User: What are the two sequences?

Expert: The target is an MmcQ/YjbR family DNA-binding protein from Leuconostoc gelidum: MINQAITARIKHLQDFGNSLPHAKVYFRDDWKTIYFDLSGKMFGLMSPTASETSIITLKGDPESNVELREIYSDITAGYYANKKHWNAIKLSTSELSDQEIEKMIAYSYKLVYKNLPLYVRQAFTASD

The starting design is a 93-residue minibinder: QSLAELLLEMYRSLRRKLKGRGKKARRARRAFRNFLRDFRRVVRKFRRSGGGSSEDEADANSLLRMRFAMLMAAIEEDEDFEDEEERRRRRRQ

The predicted pose of the binder on its target:
Amino acid sequence: MINQAITARIKHLQDFGNSLPHAKVYFRDDWKTIYFDLSGKMFGLMSPTASETSIITLKGDPESNVELREIYSDITAGYYANKKHWNAIKLSTSELSDQEIEKMIAYSYKLVYKNLPLYVRQAFTASD
Amino acid sequence: QSLAELLLEMYRSLRRKLKGRGKKARRARRAFRNFLRDFRRVVRKFRRSGGGSSEDEADANSLLRMRFAMLMAAIEEDEDFEDEEERRRRRRQ
């Protein structure tokens, strides 16, 4: 019941991430997680299977990340190291729609994109 | 997969990164110690909640794998904001 909804959301968000230019979202066998890749830089991590603890972890700017955690009970600080830069969103959430999570994925992608080396970004536009 | 088997798998995948003498290796060792502390907290919570159901264990495994992935991502990066602030503090002294 709830796990079916989470399973569908995982598939949907993976497809959305793969729709972003030059992004590759795939199961990373060495970490056993779904990895959101942009030219070797991570812009997200997602639980591969549905459970009560399934999450998507996304990059955001630190001030916005704090504000989001104050607003949404289903958003917590991302685990470890750069907690300021990462939020975790429960995939069982009813506080956030798929569209709202997609906007957060796109924003994470944007933050990583603009920090890519210039020659990488130039290669993207040349191949477009 | 038991939580003990999961921890052994994680250690085996990481142990080469822990054996250096550089600042990266020291950060990795500190990070792994913190991860172990948090791992133990999850294990204690699982046991207190009547752990033993395969569904509860799968939930704990899922959480710990996501945390481990974040640990690994941080170790693979060259920069650490917390370490940079610590370096600035040392230089001021």

User: Where does it sit?

Expert: Its third helix lies across target strands carrying Trp31's neighbor Lys32, Met42, Leu45, Thr57 and Trp86, while its second helix meets the target's Tyr79 and Tyr80 loop. Every structure and binding outcome here comes from computation, not experiment. Each variant edits the parent, the best binder so far.

User: What happens with valine in place of Leu14 and Ser62, arginine in place of Asn34, and histidine in place of Met70?

Expert: Predicted binding is improved, making this the parent. Met70 lay against target Met42, Leu45, Thr57 and Trp86; histidine, whose ring offers polar nitrogens, hydrogen-bonds to Thr57 and reaches Tyr79 and Tyr80. Val62 settles against target Ser51 and Ser54, Arg34 meets Tyr80, and Val14 makes no lasting contact. The pose also shifts, so no single edit gets the credit.

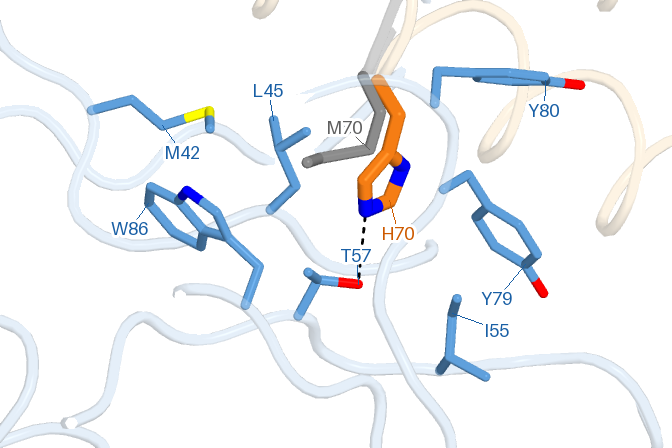
Histidine in place of Met70, near target Thr57, Tyr79 and Tyr80, with the old side chain gray, the new orange and the target blue. Here and below, any dashes link polar atoms that lie close in one sampled model; the text goes by what most predictions agree on, which may be fewer bonds.

User: Glutamate in place of Ala73 and serine in place of Glu77?

Expert: The calculation disfavors them. Glu73 keeps alanine's neighbors, target Trp31 and Met42, but a charge probably suits that nonpolar patch poorly. Ser77 loses the hydrogen bond to target Asn82.

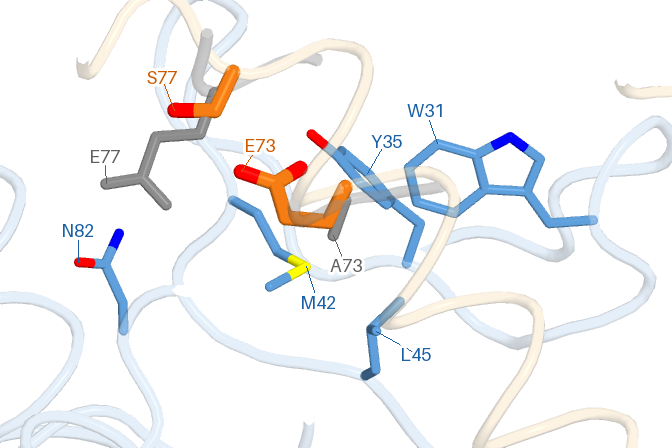
Glutamate in place of Ala73 and serine in place of Glu77, near target Trp31, Met42 and Asn82.

User: Methionine in place of Phe35 and Ala73, proline in place of Ala74, and histidine in place of Glu76?

Expert: The modelled interaction gets much weaker. Met73 reaches more of the target, but His76 loses the salt bridge to target Arg28 and the contact with Trp31. Met35 only grazes target Tyr80, and proline may distort the third helix.

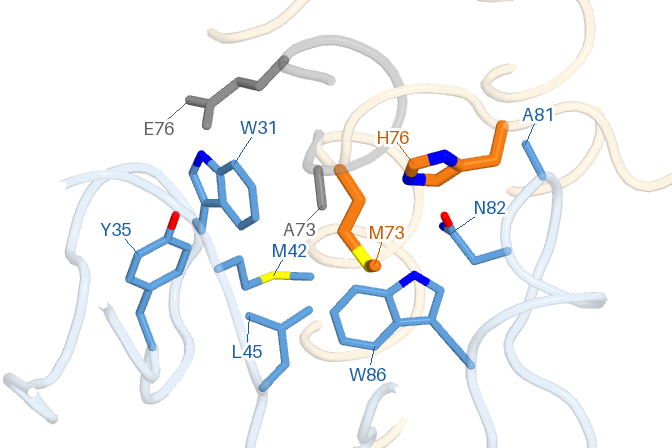
Methionine in place of Ala73 and histidine in place of Glu76, near target Trp31 and Met42.

User: Serine in place of Asp59, with leucine in place of Ala74 and Phe81?

Expert: Predicted binding is essentially unchanged, so the parent stays. Serine preserves the hydrogen bonds to target Ser51 and Thr53, suggesting that charge is dispensable here. Leu74 still touches target Ala81, and binder position 81 stays free.

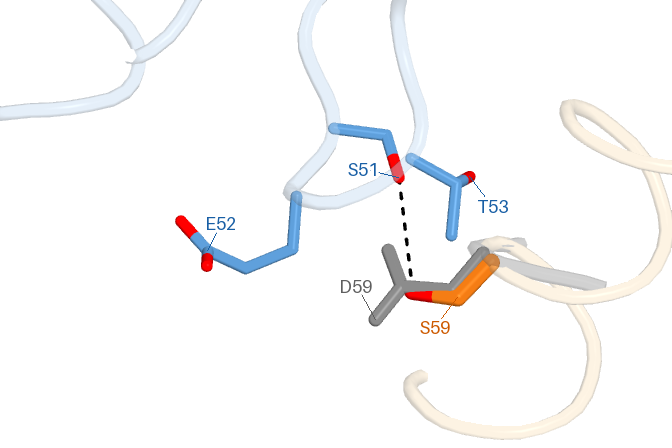
Serine in place of Asp59, near target Ser51 and Thr53.

User: Glutamate in place of Arg15 and Asp83, and valine in place of Ala73?

Expert: The calculation has no clear preference. Val73, compact and nonpolar, adds target Leu45 to Trp31 and Met42, while binder Arg34 leaves target Tyr80. Neither glutamate holds a contact.

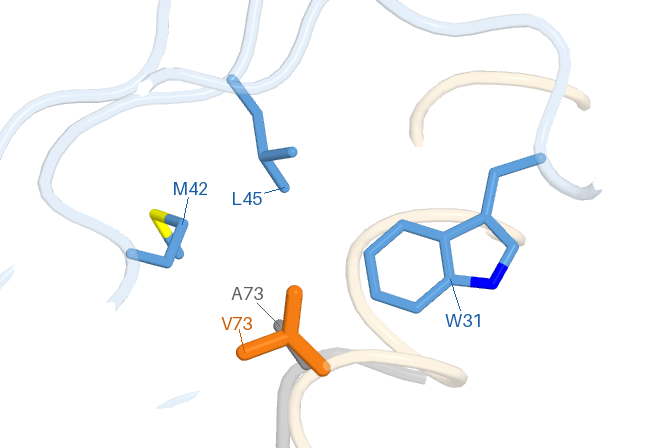
Valine in place of Ala73, near target Trp31, Met42 and Leu45.

User: Lysine in place of Arg67 and threonine in place of His70?

Expert: The modelled interaction holds about level. Thr70 gives up the hydrogen bond to target Thr57 and touches only Tyr79, while Lys67 spans both Tyr79 and Tyr80. That may compensate, and histidine appears replaceable in this combination.

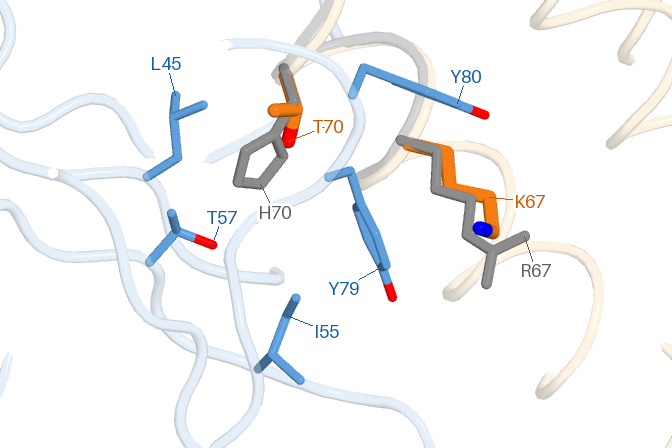
Threonine in place of His70 and lysine in place of Arg67, near target Thr57, Tyr79 and Tyr80.

User: Histidine in place of Arg34, lysine in place of Arg65, and leucine in place of Phe81 and Glu86?

Expert: Predicted binding hardly moves. His34 and Lys65 inherit the arginines' contacts with target Tyr80 and Lys32 respectively, and neither leucine engages the target.

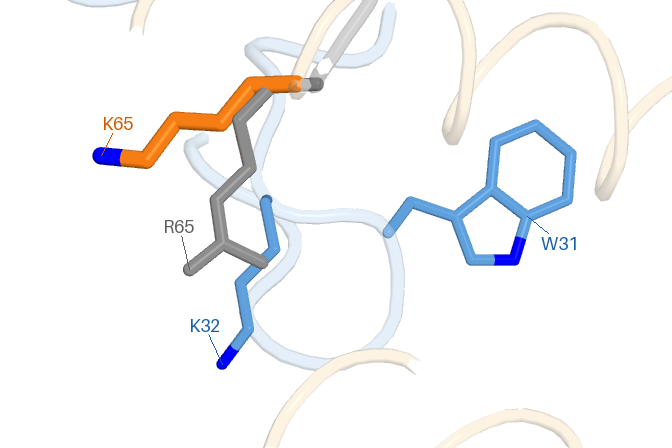
Lysine in place of Arg65, near target Trp31 and Lys32.

User: Phenylalanine in place of Arg67, glutamate in place of Leu71, and isoleucine in place of Glu76?

Expert: These are strongly disfavored by the calculation, which finds no reliable placement for the binder. Isoleucine cannot pair with target Arg28 as glutamate did, and the other edits alter residues beside target Tyr79 and Tyr80. Any could contribute.

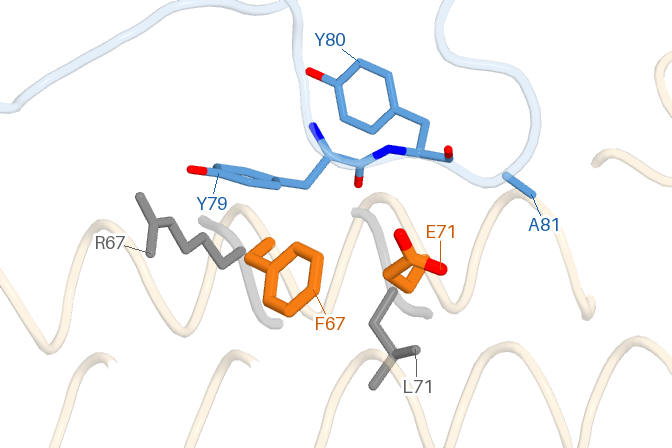
Phenylalanine in place of Arg67 and glutamate in place of Leu71, near target Tyr79 and Tyr80.

User: Valine in place of Glu9, tryptophan in place of Phe35, and aspartate in place of Glu76?

Expert: Predicted binding is greatly reduced, and the pose moves. Asp76 keeps its charge yet loses target Arg28 and Trp31, perhaps because it is shorter. Trp35 loses target Tyr80, and Val9 gives up a marginal contact with Lys32.

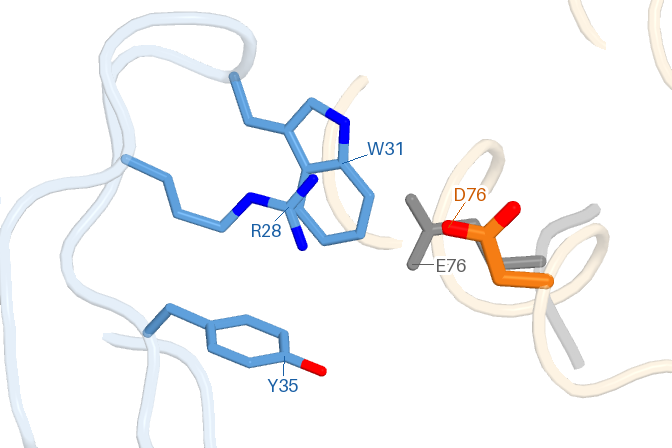
Aspartate in place of Glu76, near target Arg28 and Trp31.

User: Alanine in place of Met66 and glutamate in place of Asp83?

Expert: The modelled interaction gets stronger, and this becomes the parent. Met66 spread across target Thr33, Leu45, Met46, Ser47 and Ile55; alanine touches only Ile55. Less bulk may let the helix reseat: the pose shifts, and binder His70 gains a hydrogen bond to the backbone of target Tyr79. Glu83 now meets target Tyr80, though that edit earlier appeared in a neutral variant.

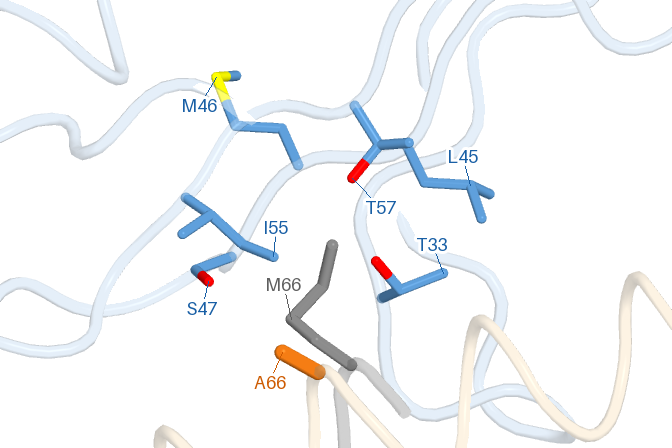
Alanine in place of Met66, near target Thr33, Leu45 and Ile55.

User: Proline in place of Ala69, methionine in place of Asp80, and alanine in place of Glu84?

Expert: Predicted binding is sharply reduced, with no dependable pose. Proline may kink the helix where Ala69 met target Thr33, and methionine cannot reproduce Asp80's salt bridge to target Lys59. Glu84 had only brushed the target.

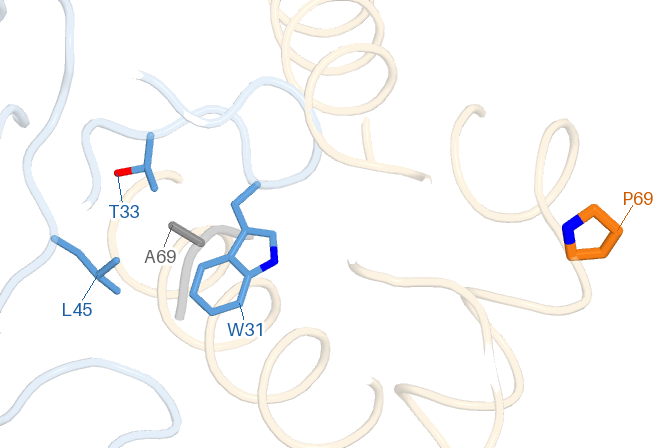
Proline in place of Ala69, laid onto the parent's pose near target Trp31, Thr33 and Leu45.

User: Tyrosine in place of Val62, methionine in place of Glu77, valine in place of Phe81, and glutamine in place of Glu83?

Expert: The calculation heavily disfavors this variant. Tyr62 adds hydrogen bonds to target Thr49 and Ser54, but the binder shifts and loses its backbone bonds to Thr53. Val81 surrenders phenylalanine's contacts with target Met42, Ala81 and Trp86, which Met77 takes up while losing its hydrogen bond to Tyr35. Gln83 leaves target Tyr80.

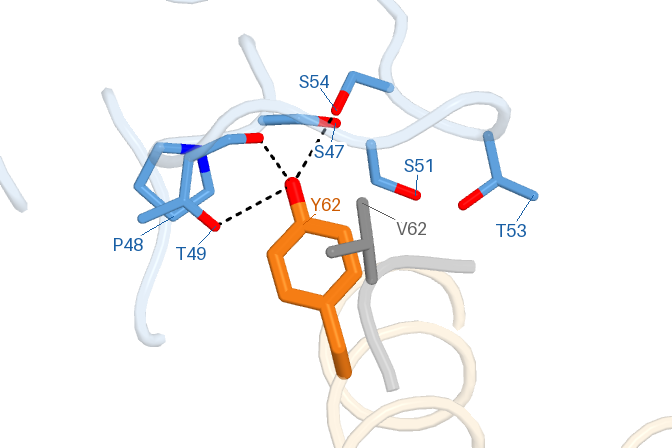
Tyrosine in place of Val62, near target Thr49, Ser51 and Ser54.

User: Valine in place of Ser13, arginine in place of Glu57, and leucine in place of Glu82?

Expert: This variant is favored by the calculation and becomes the parent. Val13 touches target Asp30 as serine did, and the other two hold no contact, so the edited positions explain little. Elsewhere, binder Asp38 and Arg67 gain target Tyr80, and Glu76 no longer sits near the like charge of target Asp30.

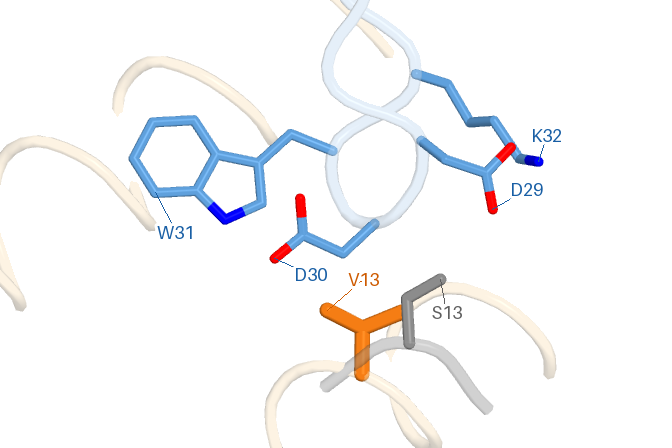
Valine in place of Ser13, near target Asp30.

User: Tyrosine in place of Lys17 and Phe35, glycine in place of His70, and valine in place of Ala73?

Expert: The modelled interaction becomes far weaker. Gly70 loses the hydrogen bonds to target Thr57 and Tyr79 and may loosen the helix; binder Glu76 also loses target Arg28. Binder Tyr35 keeps target Tyr80, and Tyr17 makes no contact. Val73 leaves target Trp31 but was tolerated earlier, making glycine the likelier cause.

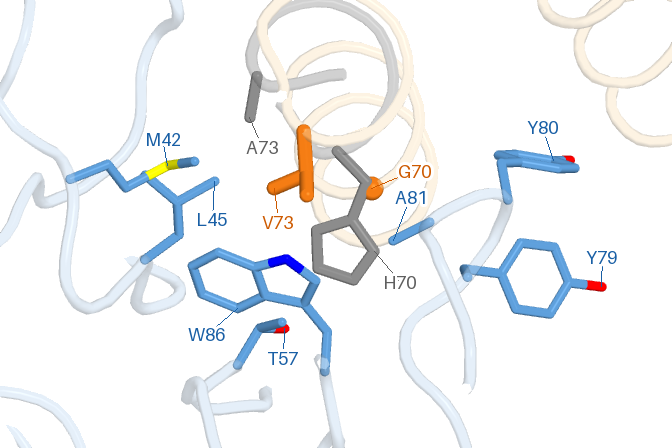
Glycine in place of His70 and valine in place of Ala73, near target Met42, Thr57 and Tyr79.

User: Methionine in place of Val13, glutamate in place of Arg65, leucine in place of Met72, and histidine in place of Ala73?

Expert: Predicted binding drops steeply. Glu65 loses target Lys32 despite their opposite charges, and Met13 scarcely reaches Asp30. Leu72 and His73 keep target Trp31, though a polar ring may fit poorly where alanine sat.

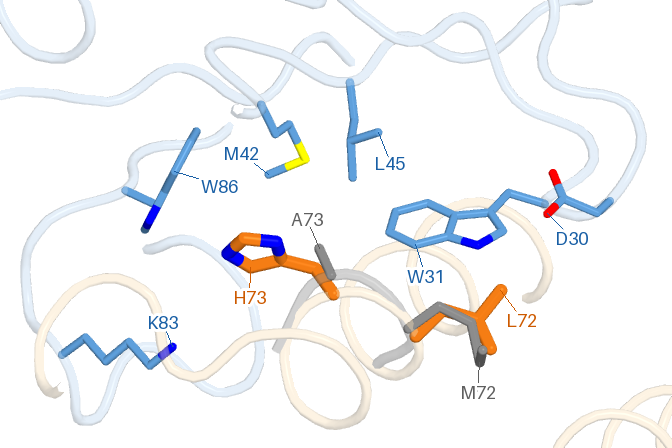
Histidine in place of Ala73 and leucine in place of Met72, near target Trp31 and Met42.

User: Glutamine in place of Arg65 and tyrosine in place of Ala66?

Expert: The pair is strongly disfavored by the calculation. Gln65 retains target Lys32. Tyr66 adds a hydrogen bond to target Thr57, yet binder Val62, Arg67 and Ala74 each lose a contact, suggesting that its bulk displaces the helix.

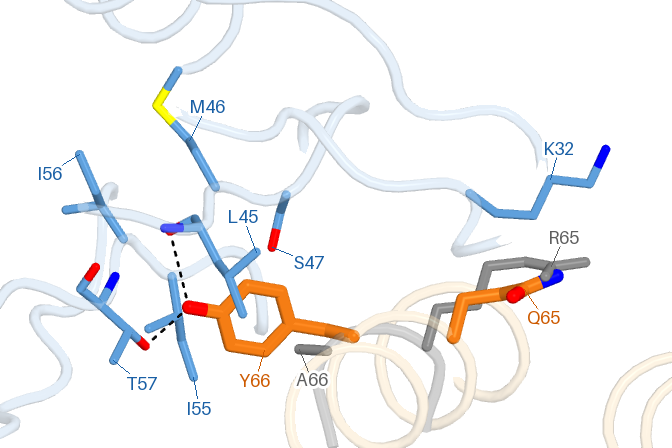
Tyrosine in place of Ala66 and glutamine in place of Arg65, near target Lys32, Ile55 and Thr57.

User: Glutamate in place of Asp59, glutamine in place of Ala66, asparagine in place of Ala73, and lysine in place of Glu76?

Expert: The modelled interaction weakens greatly. Glu59 loses target Ser51 and Thr53, and Lys76, with its charge reversed, trades target Arg28 for the Gly40 backbone. Asn73 puts a polar group against target Trp31 and Met42. Gln66's new hydrogen bonds to target Ser47 and Thr53 apparently cannot compensate.

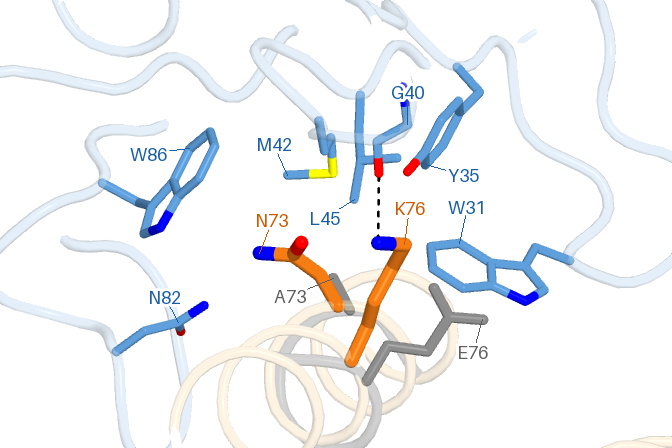
Asparagine in place of Ala73 and lysine in place of Glu76, near target Trp31, Gly40 and Met42.

User: Arginine in place of Tyr11, alanine in place of Asp59, and histidine in place of Asp78?

Expert: Predicted binding is about unchanged, and the parent stays. Ala59 loses the hydrogen bond to target Ser51 but touches Glu52 and keeps the backbone bond to Thr53, which may matter more. The other positions remain out of contact.

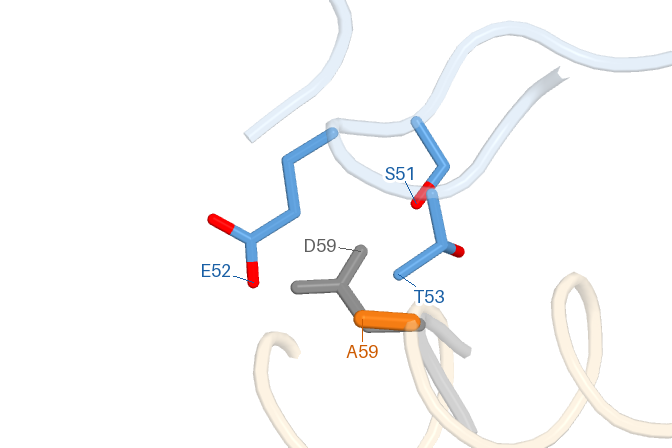
Alanine in place of Asp59, near target Ser51, Glu52 and Thr53.

User: Which design is best overall?

Expert: The parent that introduced Val13, Arg57 and Leu82, which also carries Val14, Arg34, Val62, Ala66, His70 and Glu83. Its predicted binding is far better than the start's, with a confidently modelled interface: QSLAELLLEMYRVVRRKLKGRGKKARRARRAFRRFLRDFRRVVRKFRRSGGGSSEDRADANVLLRARFAHLMAAIEEDEDFLEEEERRRRRRQ

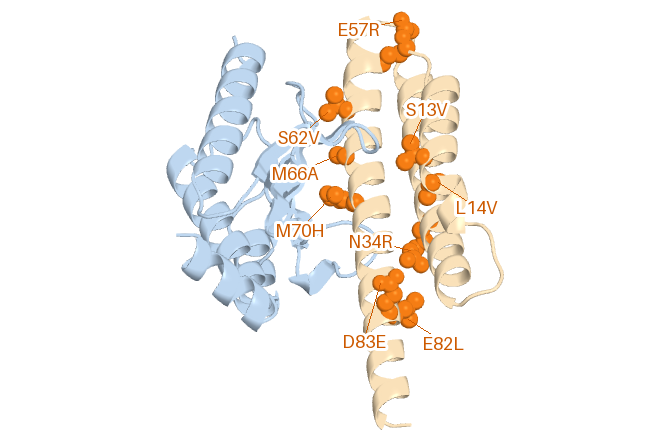
The final complex, with the target pale blue, the binder pale orange and side chains that differ from the start as orange spheres.

User: What does this target want from a binder?

Expert: The predictions favor a third helix with compact side chains facing the target's strands: alanine at 66 against Ile55, alanine at 69 against Thr33, and alanine or valine at 73 by Trp31 and Met42. They favor glutamate at 76 for target Arg28; every variant replacing it fares far worse, though always with other edits.

Histidine at 70 links target Thr57 and Tyr79, with threonine tolerated alongside Lys67. Binder Arg34, Phe35, Asp38 and Arg67 gather around target Tyr80. At the target's Ser51 to Ser54 loop, the predictions favor valine at 62 and a short residue at 59 that preserves the backbone bond to Thr53.

With the caution that edits came in groups, they argue against bulk at 62 and 66, large or polar residues at 73, and proline or glycine along the helix's contact face, even when a variant gains contacts.